Mutations in a minibinder against a DUF1033 family protein

The target was a DUF1033 family protein from Rossellomorea.

Target sequence: MEKRWRVVSTKSDAEPWWFFDGWEKDIMEEWTFKDKHDAIEKYIKDIQSFQEKFPHKKMKKYHSIAFWDKREVAFCEACDDDLQVYHGLILFEDDKPMVIIDDSETAYKIDESMKTNR

Starting binder sequence: GEPTLKSLNDIRKQFSDADTSDEIEAASDALAELIKGFPDPDTLKTLQKLYEESLEELKTDPLAAEPVMDAVYAGYNAQAAYNAELKKQ

The two are predicted to dock like this:
């Protein structure tokens, strides 16, 4: 069957690279593409947009990215404390996070997009 | 002391923020101490084994903690459910 690429955003008290059970409940938006290049362009566009909104960012496994503002917290009653809210971006190939390290051009473009505001 | 959701979340954040081998080691040490606080001995033994199995990868990759952290959250949730059942008595 035909492959699909998905650009997924999350809003969660956990960074996107953990994928703890039930993480899918935190998906805010999902865009599906038949063309890998279109998905990568959307991903880079969303990285740029999120960098304008959130002062902090970190990229980890699968080139997934957490963006946050220290002032955006969610009260955790079970913790009796505030938890940091993270806005995540993840790129999927079908049902799995896309393995980008084998695509040096894509890895380069994503890495460069993370440097543009410094 | 016994694991709390806050302490689990704090250790997860330590791993996410770790950029150096010293920072990874500090997060790993904190996780080992948290595991010792589990009151159920079978749970504690299982978590210690998973922790020890992750140590080599943890030297360079803080996200190698993921299987241990997932199991720690599961152990915490099971303990919380048991405690909630006792409260009904």
């Amino acid at each position: 069957m035909e492959k699909r690429w998905r650009v997924v955003s999350t809003k969660s008290d956990a960074e996107p690279w953990w994928f703890f059970d039930g993480w899918e409940k935190d998906i805010m938006e999902e865009w599906t593409f038949k063309d890998k290049h279109d998905a990568i362009e959307k991903y880079i566009k969303d990285i740029q947009s999120f960098q304008e909104k959130f002062p902090h960012k970190k990229m980890k496994k699968y080139h997934s990215i957490a963006f946050w503002d220290k002032r955006e917290v969610a009260f955790c009653e079970a913790c009796d404390d505030d938890l940091q809210v993270y806005h995540g971006l993840i790129l999927f190939e079908d049902d799995k996070p896309m393995v980008i390290i084998d695509d040096s051009e894509t890895a380069y473009k994503i890495d460069e997009s993370m440097k543009t505001n410094r | 002391g016994e694991p709390t959701l806050k302490s689990l979340n704090d250790i997860r954040k330590q791993f996410s923020d770790a950029d150096t081998s010293d920072e990874i080691e500090a997060a790993s040490d904190a996780l080992a101490e948290l595991i010792k606080g589990f009151p159920d001995p079978d749970t504690l033994k299982t978590l210690q084994k998973l922790y020890e199995e992750s140590l080599e990868e943890l030297k360079t990759d803080p996200l190698a903690a993921e299987p241990v952290m997932d199991a720690v959250y599961a152990g915490y949730n099971a303990q919380a459910a048991y405690n909630a059942e006792l409260k009904k008595q």

All structures and effects on binding were computed rather than measured, each outcome being a judgment of a predicted interface.

1. The F15->T variant was predicted to bind about as tightly as the starting design, which remained the running best. In helix 1 of the binder, F15 had rested against target W18, whereas threonine found no steady partner. The binder shifted, gaining a salt bridge from its R12 to target D13 and losing contact with target L83, among other changes. This rearrangement may have offset the missing ring.

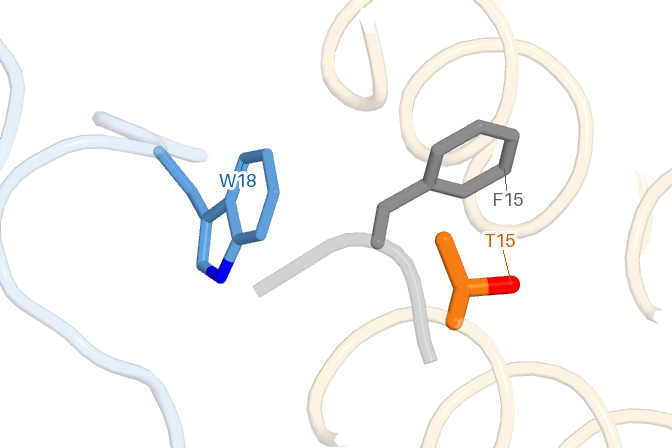
F15->T beside target W18, with the old side chain in gray, the new one in orange and the target residue in blue. Throughout, dashed lines are the polar contacts of just the one model drawn; the discussion ignores those that don't recur across predictions.

2. The computed effect of A18->E was unfavorable for binding. This binder loop residue had hydrogen-bonded to target K60 through its backbone. Although a glutamate near a lysine might seem complementary, the variant could not be placed reliably on the target, so no contacts were available to explain the loss.

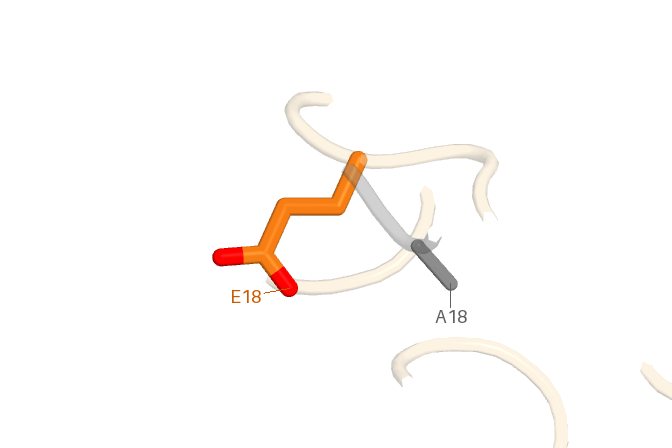
A18->E laid onto the earlier design's pose, with no target residue near enough to draw.

3. The modelled interface for S16->V was far worse than that of the running best. From helix 1, the serine had formed hydrogen bonds with target E15, W17 and W18, and the variant had no convincing bound arrangement. Valine is branched and lacks a hydroxyl, so it probably suited neither the space nor the polar partners.

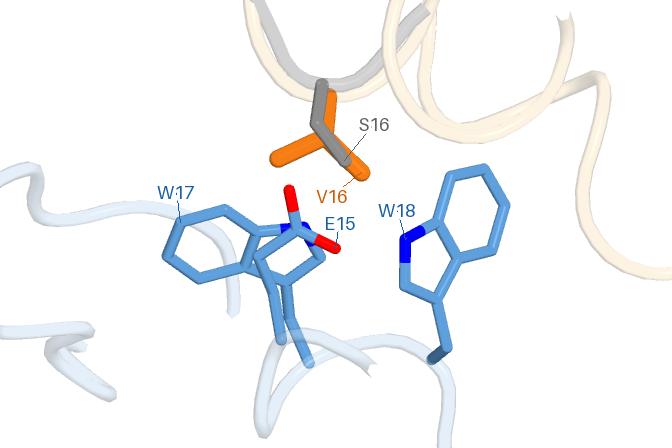
S16->V laid onto the earlier design's pose, with target E15, W17 and W18.

4. With A65->G, the binder was predicted to hold the target less firmly. The alanine, in helix 4, had only grazed target W18, yet without it the binder's placement became uncertain. Glycine makes a backbone more flexible and may have loosened the helix beside that tryptophan.

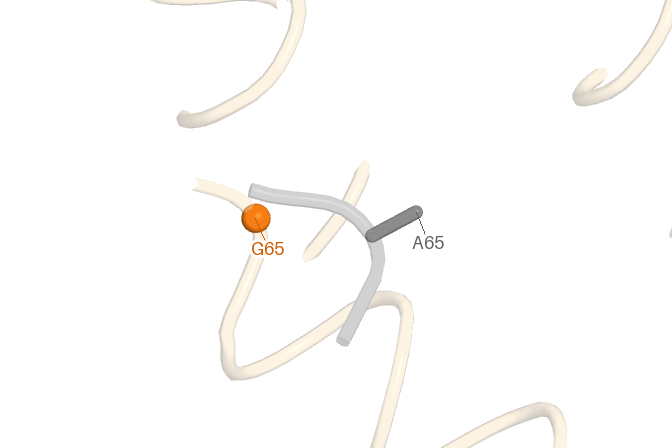
A65->G laid onto the earlier design's pose, with no target residue within drawing range.

5. Binding to the target after A74->K was predicted to improve greatly, and this variant became the running best. The alanine in helix 4 had made no steady contact, but the longer, positive lysine reached target D21, packing against it and forming a salt bridge. Further bridges appeared from binder D17, D19 and D61 to target K58, K60 and K61, respectively, while some packing was lost, including that on target D81 and L83. Better charge pairing probably outweighed those losses.

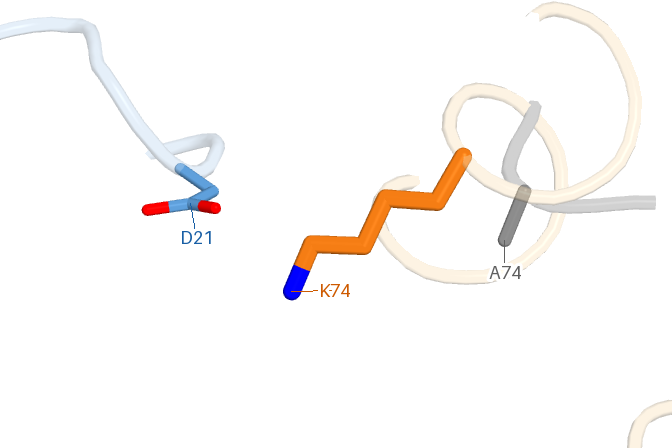
A74->K with target D21.

6. Predicted binding after D70->K was much weaker. The aspartate in helix 4 had lain against target F20 and hydrogen-bonded to the backbone of target D21. Lysine kept only the packing, and the salt bridges from binder D17 and D61 also disappeared. The position apparently called for a hydrogen-bond acceptor, a role that a lysine side chain cannot fill.

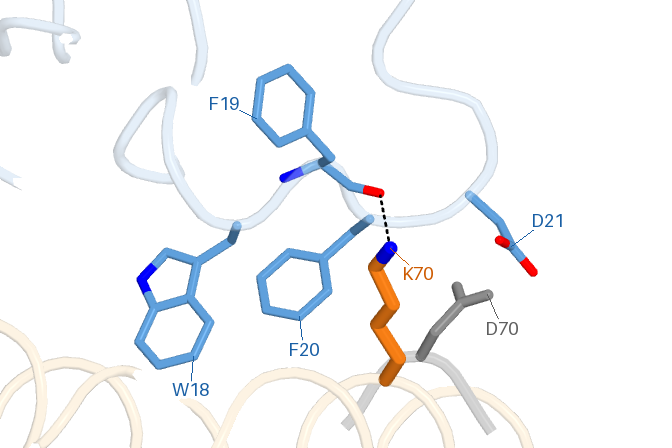
D70->K with target W18, F19, F20 and D21.

7. The A65->V variant was expected to bind less tightly than the running best. Valine turned a glancing contact with target W18 into real packing, so the contacts alone did not explain the decline. Like glycine, valine favors a helix less than alanine does, and its bulk may also have been awkward here.

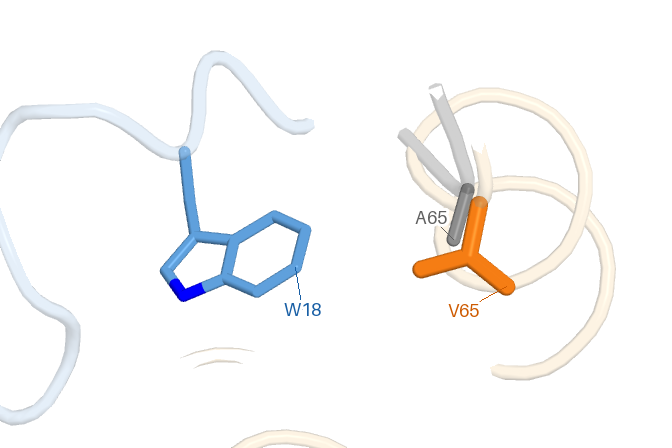
A65->V beside target W18.

8. The predicted effect of K13->M was strongly unfavorable for binding. Both side chains, on helix 1, merely brushed target E15 and Y86. Elsewhere, binder S16 lost its backbone hydrogen bond to target K58, and binder E66 lost its hold on target F19. The lysine's charge may have helped near the acidic target E15 even without a salt bridge.

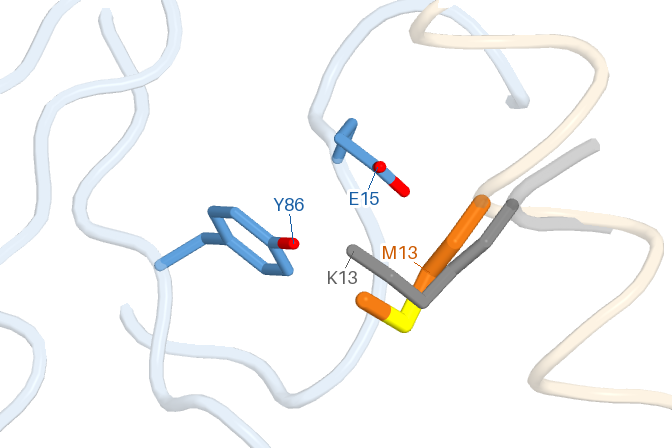
K13->M with target E15 and Y86.

9. The computed interface for D19->E was better than that of the running best, and the mutation was carried forward alongside binder K74. In this binder loop, aspartate had formed a salt bridge with target K60, whereas glutamate, with the same charge and a longer reach, only skimmed target K58. These contacts did not account for the gain.

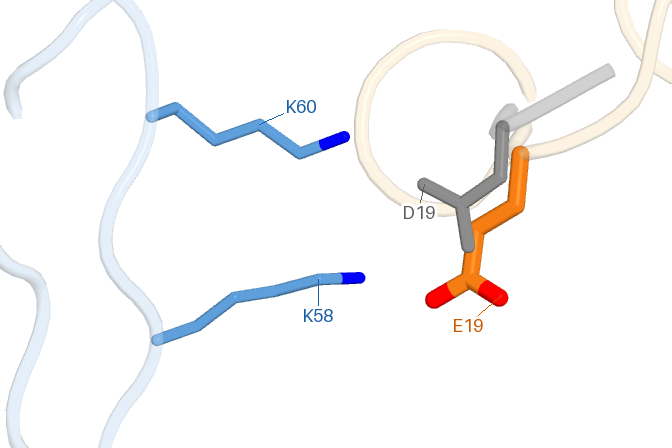
D19->E with target K58 and K60.

10. With P62->F, the modelled binder held the target far less firmly. The proline in helix 4 had scarcely met target W18, while phenylalanine pressed against target W17, W18 and K60. However, binder L63 came away from target W18, and binder E66 lost its packing and hydrogen bond with target F19. The ring seemed to gain its contacts at the expense of more useful ones.

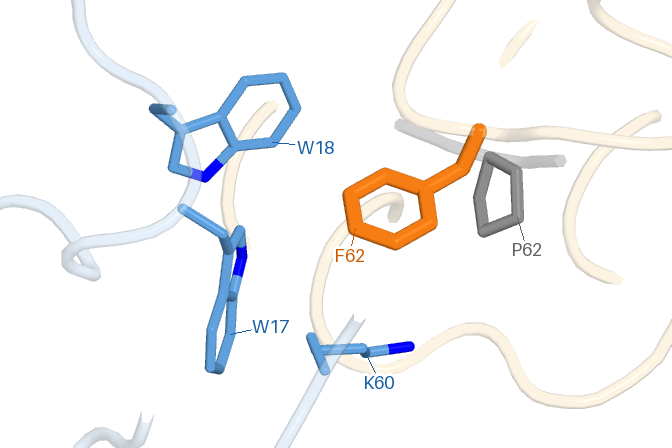
P62->F with target W17, W18 and K60.

11. Binding to the target after F15->G was sharply reduced in the prediction. The ring that had lain on target W18 was gone, and no dependable pose emerged. Since threonine had been tolerated here in the starting design, the likelier cause was destabilization of helix 1 or the absence of any side chain.

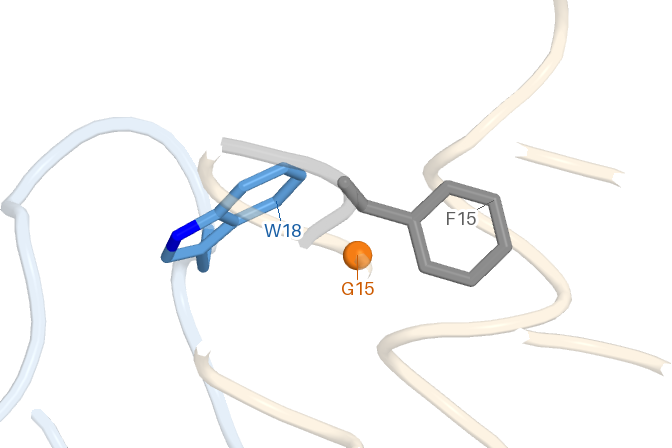
F15->G beside target W18.

12. Computed binding after R12->P was far weaker. From helix 1, arginine had hydrogen-bonded to the backbone of target D13, packed against target A14, W18 and F20, and formed a salt bridge with target E15. The variant could not be positioned with confidence. Proline lacks that reach and charge, and it probably distorted the helix as well.

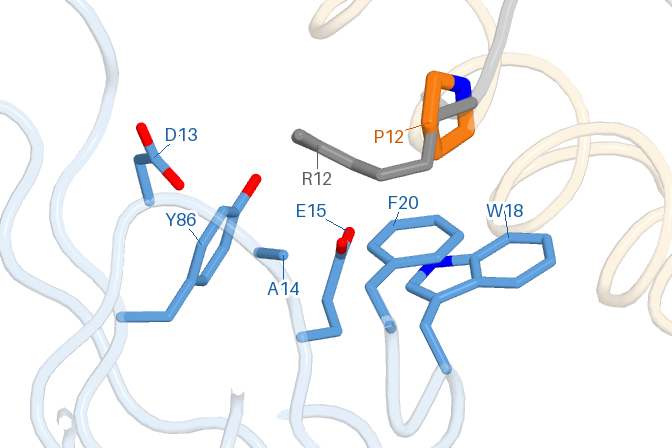
R12->P with target D13, A14, E15, W18, F20 and Y86.

13. The predicted interface for Y73->Q was worse than that of the running best. The tyrosine in helix 4 had leaned on target F20, but glutamine made no lasting contact. Binder L5 also left target C79. New packing elsewhere, on target L83 and W18, apparently did not make up for the lost pairing of aromatic rings.

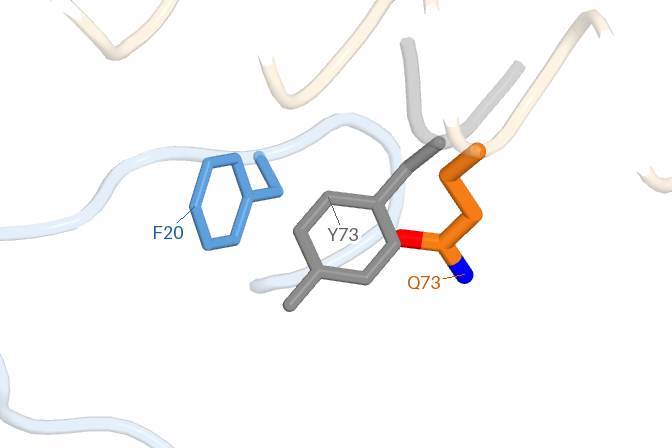
Y73->Q beside target F20.

14. With D17->S and D70->A together, the binder was expected to hold the target much less firmly. Serine in helix 1 gave up the salt bridge to target K58, and alanine in helix 4 stayed against target F20 but lost the hydrogen bond to the backbone of target D21. The two effects could not be separated, although the result agreed with the earlier cost of replacing binder D70.

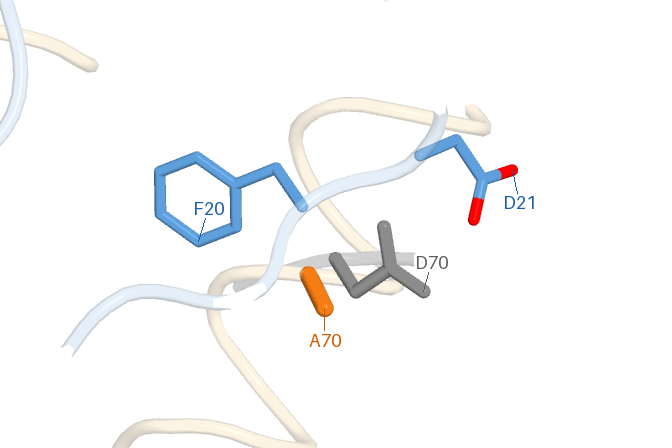
D70->A with target F20 and D21.

15. Binding to the target after I11->V and Y82->R was computed to improve, and both mutations joined the running best. Neither position, in helices 1 and 4 respectively, touched the target steadily before or after. Binder L63 gained packing on target K60, while binder K6 lost its salt bridge to target D81. The benefit was presumably indirect and could not be assigned to either mutation alone.

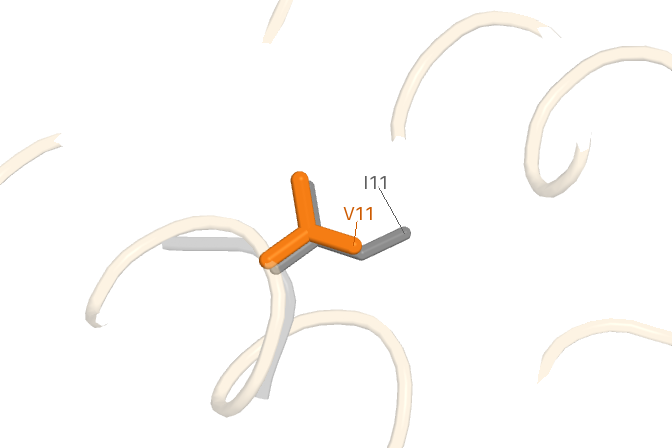
I11->V, with no target residue close enough to be shown.

16. Modelled binding after P62->Q was much weaker. Proline had lightly touched target W18 and K60, and glutamine both packed against that lysine and hydrogen-bonded to it. Meanwhile, binder S16 lost its packing on target E15 and W17 and its hydrogen bond to the latter. As with phenylalanine, a larger residue seemed to disturb other contacts, perhaps because the compact, rigid proline had shaped the beginning of helix 4.

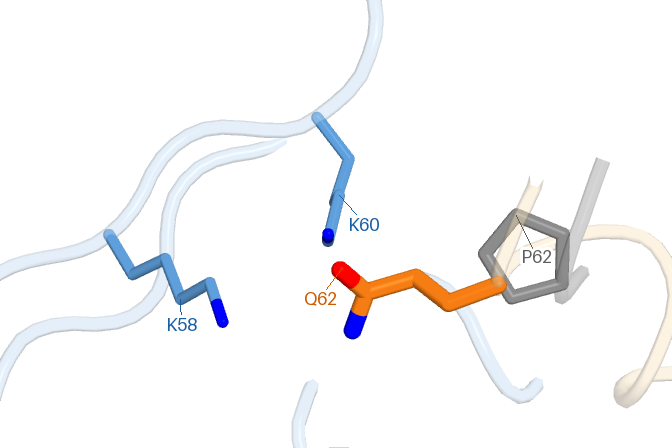
P62->Q with target K58 and K60.

17. The R12->Y variant was predicted to bind far less tightly than the running best. Tyrosine preserved the packing on target A14, W18 and F20 and made hydrogen bonds to target E15 and W18. It lacked the salt bridge to target E15 and the bond to the backbone of target D13, and binder S16 lost its grip on target W17. Together with the proline variant, this suggested that arginine's charge and shape were hard to replace.

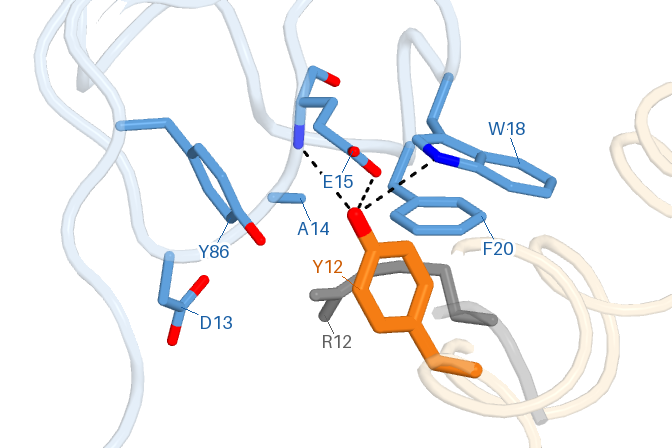
R12->Y with target D13, A14, E15, W18, F20 and Y86.

18. The computed effect of A65->Y was strongly unfavorable for binding. Where alanine had hardly reached the target, tyrosine packed against target W18 and hydrogen-bonded to target K60. Binder F15, however, lost contact with target W18, and binder S16 lost its hydrogen bond to target W17. With glycine and valine also faring worse, the position appeared to suit a small, helix-favoring residue.

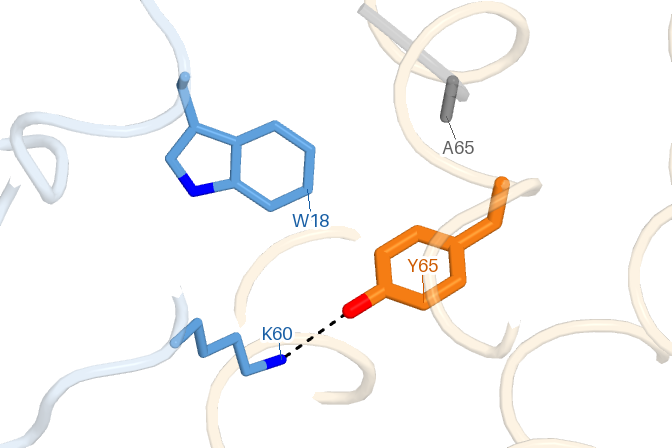
A65->Y with target W18 and K60.

The best design overall was variant 15, which carried I11->V, D19->E, A74->K and Y82->R. Its interface was modelled with confidence, and its predicted binding was far better than that of the starting design.

Final binder sequence: GEPTLKSLNDVRKQFSDAETSDEIEAASDALAELIKGFPDPDTLKTLQKLYEESLEELKTDPLAAEPVMDAVYKGYNAQAARNAELKKQ

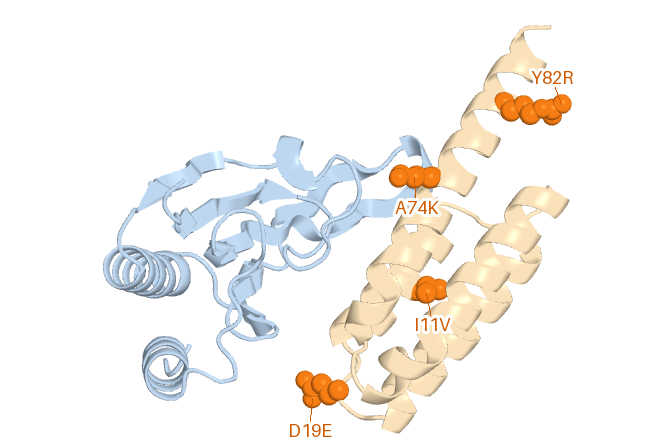
The final complex, with the target in pale blue, the binder in pale orange and the side chains that differ from the start as orange spheres.

The predictions favored a binder that surrounded the target's aromatic loop, W17 to F20, and paired with the charges around it. On binder helix 1, this meant arginine at position 12, combining packing with a salt bridge to target E15, and a small hydrogen-bonding serine at 16. Lysine was preferred to methionine at 13, while position 15 accepted phenylalanine or threonine. On helix 4, binder L63, E66, M69 and Y73 covered the target's rings, with an aromatic side chain preferred at 73. Aspartate at binder position 70 engaged the backbone of target D21, and lysine at 74, the most favorable single mutation, paired with its side chain. Acidic binder residues at 17, 19 and 61 complemented the target's lysines, the first two bridging to target K58 in the final model and the last to target K61.

The predictions disfavored glycine at binder positions 15 and 65, proline or tyrosine at 12, valine at 16, glutamate at 18 and charge reversal at 70. They also favored keeping binder P62 and A65 compact: every larger side chain tried there made more contact with the target itself, yet weakened predicted binding.